Substitutions in a nanobody against a YqcC family protein

A tryptophan on one helix of the target, a bacterial YqcC family protein, lies where all three CDR loops of the starting nanobody meet. All structures and binding outcomes here are computed from modelled interfaces, not measured.

Target: MTTRNPREQLEMIETELRHLGLLAGPIQPAEIVSSAFGMAAMSFEQWLVKVFLPRAYEASYKNQWPPQSQVGIAAIRNFDGQDEYASLVTLLCEFDQIAEAYSRQYATT

Starting nanobody: EVQLQASGGGFVQPGGSLRLSCAASGYTSSIFAIGWFRQAPGKEREFVSAISSIWPIETYYADSVKGRFTISRDNSKNTVYLQMNSLRAEDTATYYCAPLYLTRSGFRPDESDYWGQGTQVTVSS

The predicted pose of the binder on its target:
Amino acid sequence: MTTRNPREQLEMIETELRHLGLLAGPIQPAEIVSSAFGMAAMSFEQWLVKVFLPRAYEASYKNQWPPQSQVGIAAIRNFDGQDEYASLVTLLCEFDQIAEAYSRQYATT
Amino acid sequence: EVQLQASGGGFVQPGGSLRLSCAASGYTSSIFAIGWFRQAPGKEREFVSAISSIWPIETYYADSVKGRFTISRDNSKNTVYLQMNSLRAEDTATYYCAPLYLTRSGFRPDESDYWGQGTQVTVSS
Repeated sequence: MTTRNPREQLEMIETELRHLGLLAGPIQPAEIVSSAFGMAAMSFEQWLVKVFLPRAYEASYKNQWPPQSQVGIAAIRNFDGQDEYASLVTLLCEFDQIAEAYSRQYATT
Repeated sequence: EVQLQASGGGFVQPGGSLRLSCAASGYTSSIFAIGWFRQAPGKEREFVSAISSIWPIETYYADSVKGRFTISRDNSKNTVYLQMNSLRAEDTATYYCAPLYLTRSGFRPDESDYWGQGTQVTVSS
């Protein structure tokens, strides 16, 4: 487990998304998705910004973590062979580890 | 690669209920969602419902089935269910489950492979 808590990790992810030009301005509330097939305009990068990041910040404030997180695996597959995204991929993989560790902490009775 | 198997179809009267199952096996770690699609004779395949495979977990419904169909997932059995209530004649179709991927070029179903055999649902008076 890294030394960062989940919120600190999300802040690093946000900074990298801004560095890559994928996020500008304030983080908006998570988009409500009405149709999986009709989402042709939502790329993986857009999903990270419009859905994942807002939901993950909500989780960080509520200490409500997923028992499994696979955003890092998805990032590896989506950015395979693209060095400019290597830092983002690393940060997302670390988030999966951190979130799962925190989920175990808060899931035990 | 993931292999999906749809089952649970049958004959029902209008207003009846059926529960479809989609059992997944194989490698699932890159799938964004598992979706249900249907195709009636002479019509294009259409989206019915989907549930996310990666967190955050969301459910999705076509307008034509909202309020009547419920999608759910049993992670212990690696199975997705579609509960179909208040069935109508226009719900008659072959139902397929398929992996859905979210890619850099947009959301796409994998057109090539993991739709399974489909399961027939027939709603007739």

Numbering is sequential along each chain and follows no antibody scheme. The central tryptophan is target W47. Every substitution is in the binder, and each mutant is made from and compared with the baseline, the best design so far.

1. T103S alters a CDR3 threonine whose backbone hydrogen-bonds to that of target F44. With the substitution in place, the binder is predicted to bind about as before, and the baseline stays. S103 only grazes target S43 and F44, and the hydrogen bond is absent, so neither it nor the threonine methyl seems essential.

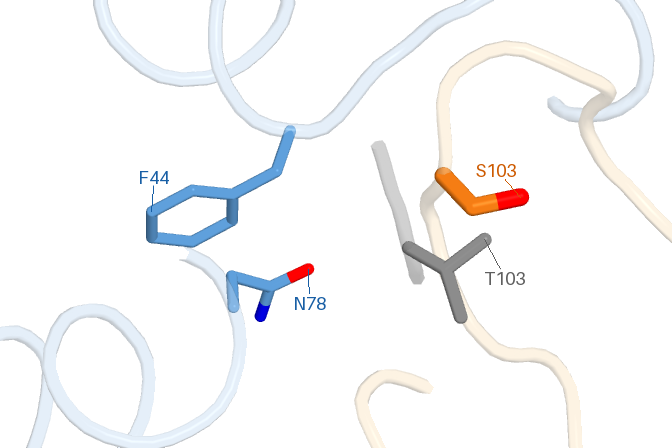
T103S beside target F44 and N78, with the old side chain gray, the new one orange and target residues blue. Here and below, any dashes link polar atoms that lie close in one sampled model; the description keeps to bonds found in a majority of the models.

2. S29F+W55M changes a CDR1 serine resting against target I73 and a CDR2 tryptophan lodged among target F52, A56, A59, P66 and F95. There is reason to expect much weaker binding, and the pair is dropped. The mutant cannot be placed reliably on the target. Methionine may underfill the hydrophobic pocket or phenylalanine may crowd target I73, but the effects cannot be separated.

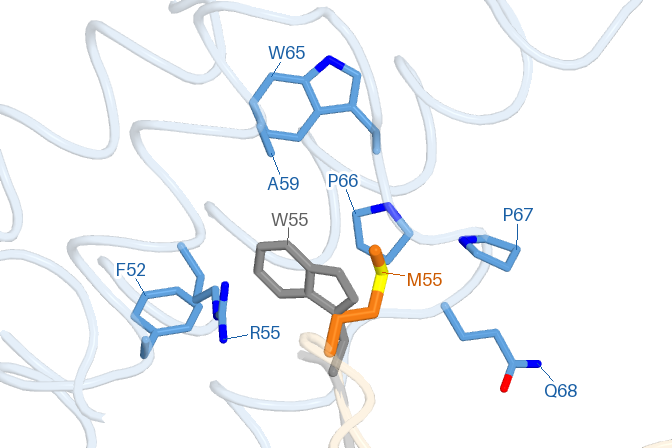
W55M laid onto the earlier pose, near target F52, R55, A59 and P66.

3. A50V+T103S combines a change at a CDR2 alanine that has no steady target contact with the same replacement of the threonine bonded to target F44. Predicted recognition is about equal to that of the baseline, so neither is kept. V50 reaches target A36, S103 makes only light contacts, and binder F107 gains a backbone hydrogen bond with target A40. These small changes bring no evident net benefit.

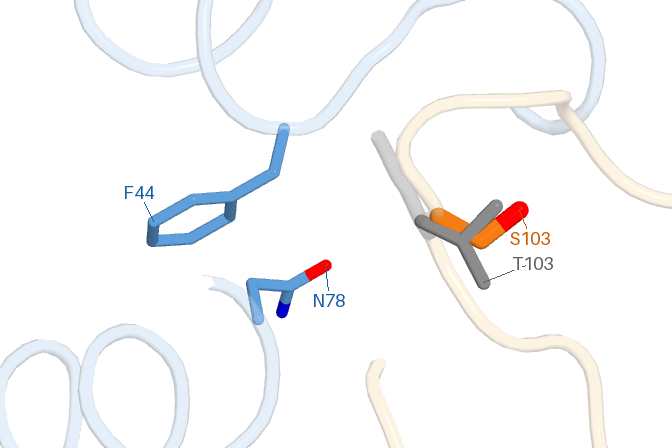
T103S beside target F44 and N78.

4. R104S removes a CDR3 arginine that lies against target E45, N78 and F79, forms a salt bridge with E45, and hydrogen-bonds to N78, Q82 and Y85. Of the baseline and the mutant, neither is clearly the better predicted binder, and the baseline stands. S104 merely brushes target S43, E45 and N78. The arginine's polar network may repay little more than the cost of desolvating and ordering a long, charged side chain.

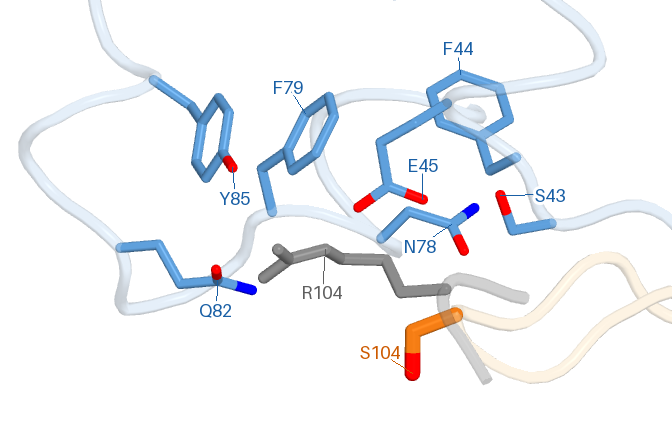
R104S with target E45, N78, F79, Q82 and Y85.

5. W55Y puts another aromatic residue in place of the tryptophan held by target F52, A56, A59, P66 and F95. The binder is then predicted to bind far more loosely, and W55 stays. No dependable pose emerges. Aromatic character alone is evidently insufficient: tyrosine probably covers less of the pocket and brings a hydroxyl into nonpolar surroundings.

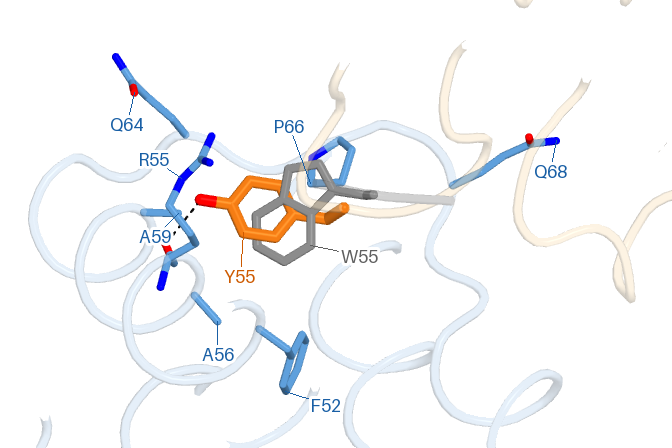
W55Y near target F52, A56, A59 and P66.

6. L102F enlarges a CDR3 leucine that sits against target S43, F44 and W47. It is expected to make binding stronger, and the mutant becomes the baseline. F102 meets the same residues, and its ring plausibly fits the two target aromatics better. The gain comes although binder T103 loses its hydrogen bond with target F44 and binder R104 loses its hold on target N78.

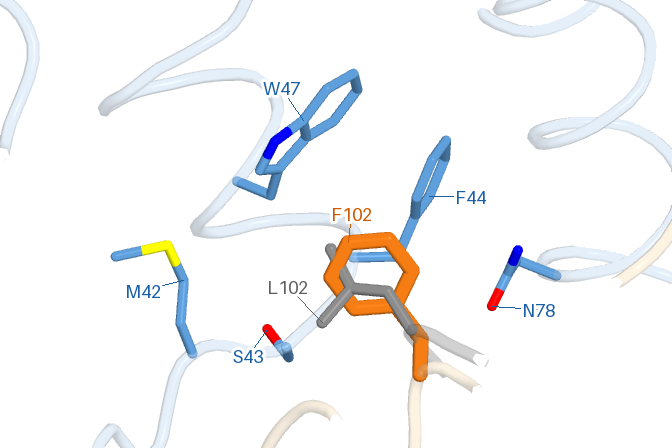
L102F with target S43, F44 and W47.

7. S105Q lengthens a CDR3 serine in glancing contact with target A40, A41 and M42. Modelled recognition roughly matches that of the baseline, and the substitution is not kept. Q105 still only skims target A40 and A41, while binder F47 loses contact with target F37. The position seems too peripheral for a longer polar side chain to help.

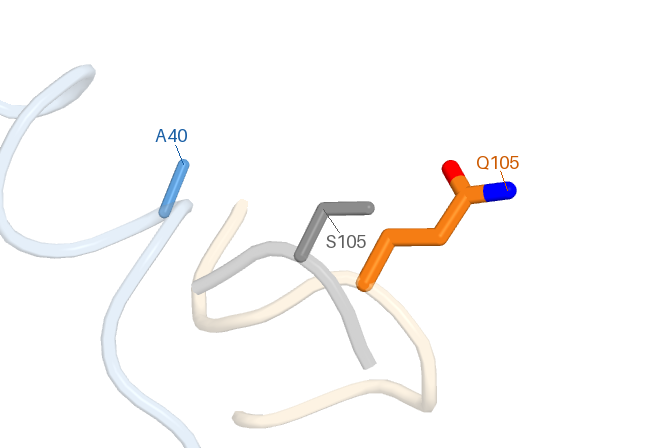
S105Q beside target A40.

8. S30L+A50I changes a CDR1 serine that grazes target R77 and the CDR2 alanine that lacks a steady partner. Of the two designs, the better predicted binder is the mutant, and both substitutions are carried forward. L30 lies across target Q70, I73 and A74, and I50 reaches target M39, although binder F47 loses contact with target F37. Both plausibly bury more nonpolar surface, but this comparison cannot divide the credit.

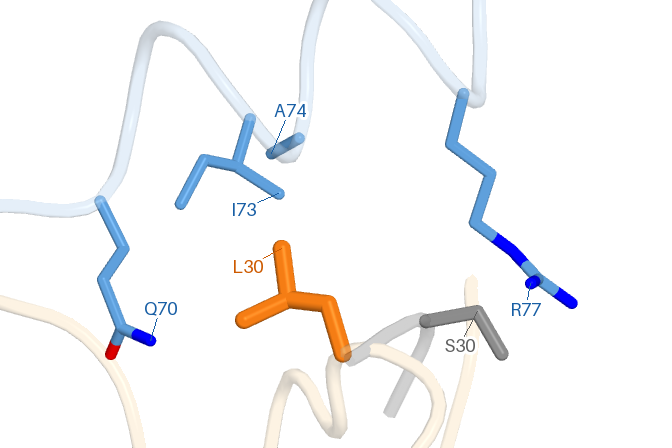
S30L with target Q70, I73, A74 and R77.

9. W55Q places an amide at the tryptophan now surrounded by target F52, A56, A59, W65, P66 and F95. The resulting binder is predicted to hold the target much more loosely, and it is discarded. Its placement is again uncertain. Every mutant lacking W55 fares this way, which suggests that the large indole ring anchors the complex.

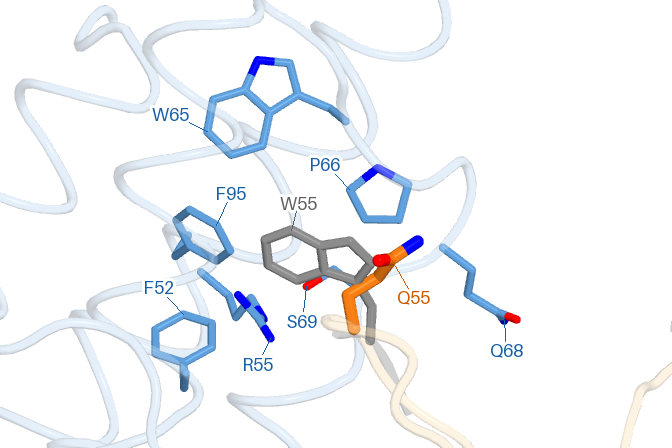
W55Q laid onto the earlier pose, near target F52, W65, P66 and F95.

10. L30S reverts the leucine covering target Q70, I73 and A74 while leaving binder I50 in place. There is reason to expect weaker binding, so L30 is retained. S30 is left with only a light touch on target R77. This isolates a contribution from the leucine, probably through nonpolar packing that serine cannot supply. The separate value of I50 remains unknown.

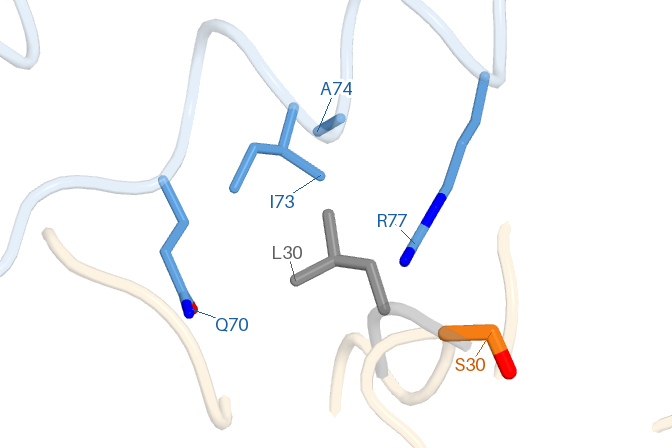
L30S with target Q70, I73, A74 and R77.

11. F102I swaps the ring lying against target M42, S43, F44 and W47 for a branched aliphatic group. Predicted recognition is poorer than in the baseline, which stands. I102 keeps all those partners except M42, while binder L30 loses target Q70 and A74. Gains elsewhere, including the restored bond between binder T103 and target F44, do not compensate. Like leucine, isoleucine appears to suit this aromatic patch less well than phenylalanine.

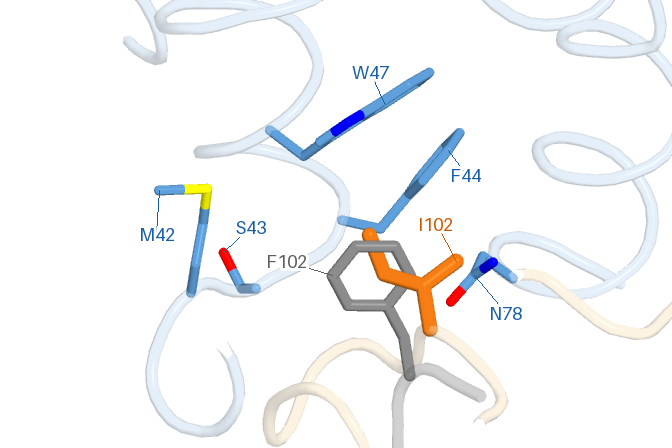
F102I with target M42, S43, F44 and W47.

12. R104S+F107L changes two CDR3 residues: the arginine, which by now has no steady target contact, and a phenylalanine that rests on target M39 and shares a backbone hydrogen bond with target A40. The mutant is the better predicted binder and becomes the baseline. S104 likewise has no steady partner, while L107 keeps the hydrogen bond and fits against both M39 and A40. Binder F32 also reaches target M39, and binder K66 and R108 hydrogen-bond to the backbones of target S34 and A40, respectively. The smaller leucine may let the loop settle closer, but R104S was neutral only on an earlier baseline, so neither substitution earns sole credit.

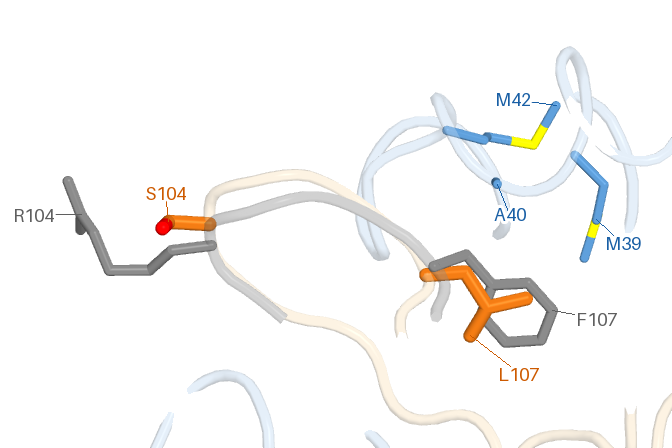
F107L+R104S with target M39, A40 and M42.

13. G106V adds a branched side chain to a CDR3 glycine that lightly touches target A40 and M42. With it, the binder is predicted to bind far more loosely, and G106 stays. V106 only grazes target A40, the pose shifts, and binder L30 loses target Q70, I73 and A74. The loop may need glycine's conformational freedom or small size to sit properly.

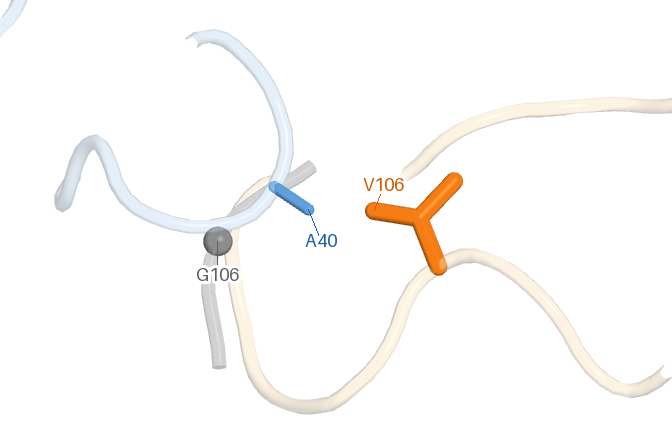
G106V beside target A40, with the old binder laid onto the new pose.

14. F102N replaces the ring against target S43, F44 and W47 with a small polar group. It is expected to weaken binding and is not kept. N102 retains target F44 and hydrogen-bonds to target N78, but leaves S43 and W47. Binder F32 and Y101 gain contacts with target F44 and R77, respectively, while binder K66 loses its bond to target S34. The new contacts apparently cannot replace aromatic packing against target W47.

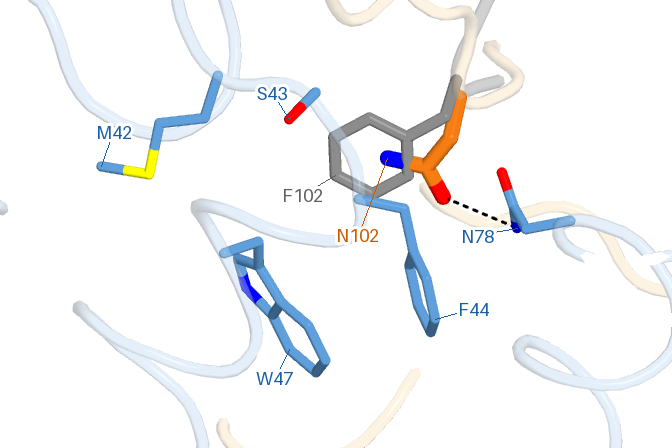
F102N with target S43, F44, W47 and N78.

15. S53M lengthens a CDR2 serine at the edge of target Q70. Modelled recognition is improved over the baseline, and the substitution is carried forward. M53 itself still only brushes Q70. In the framework, binder Y60 gains contact with target S35 and binder F47 loses target A36. The contacts do not explain the improvement, which may be indirect.

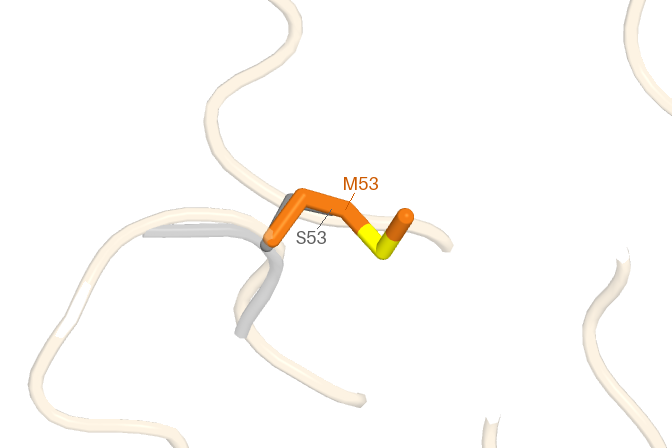
S53M, with no target residue close enough to be drawn.

16. G106E introduces an acidic side chain at the glycine skimming target A40, A41 and M42. Of the two designs, the baseline is by far the better predicted binder and is retained. E106 makes only faint contact with those residues and target S43. Binder F47 trades target A40 for A36, while binder I50 loses target A36 and binder Y60 loses target S35. Since valine and glutamate both fare badly, losing glycine is a likelier cause than charge alone.

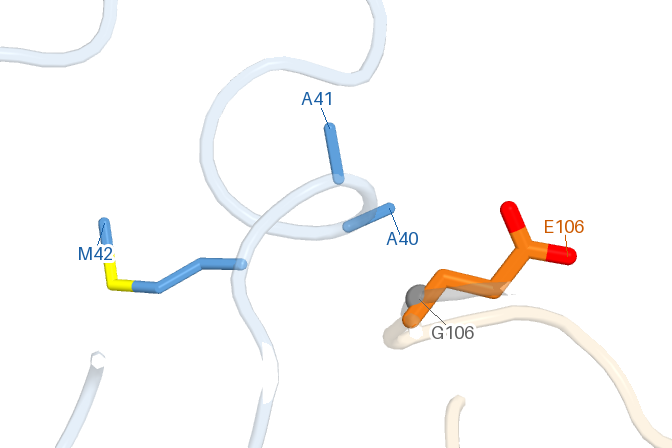
G106E with target A40, A41 and M42.

The best design overall is the mutant from paragraph 15, which carries S30L+A50I+S53M+L102F+R104S+F107L. It is predicted to bind far better than the starting nanobody, and its interface is modelled with confidence.

Final nanobody: EVQLQASGGGFVQPGGSLRLSCAASGYTSLIFAIGWFRQAPGKEREFVSIISMIWPIETYYADSVKGRFTISRDNSKNTVYLQMNSLRAEDTATYYCAPLYFTSSGLRPDESDYWGQGTQVTVSS

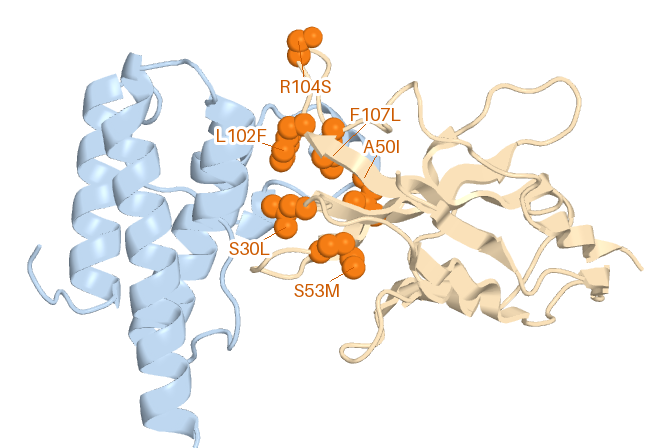
The final complex, with the target pale blue, the binder pale orange and the side chains that differ from the start as orange spheres.

For this target, the predictions favor a largely hydrophobic interface carried by binder positions 55, 102 and 30. Position 55 calls for tryptophan in the pocket of target F52, A56, A59, P66 and F95. Position 102 does best with phenylalanine against target F44 and W47, and position 30 prefers leucine to serine over target Q70, I73 and A74. Binder I50 and L107 cover target M39 and its neighbors, although each arrived as one of a pair, and M53 is favored for unclear reasons. Binder P56 against target W47 and F52, and the salt bridge from binder E58 to target R55, appear in both the starting and final designs but are untested.

The polar changes tried singly at binder positions 103 to 105 make little predicted difference, even when a salt bridge is lost. The predictions argue against replacing binder W55, putting an aliphatic or small polar residue at 102, returning 30 to serine, or giving up the glycine at 106.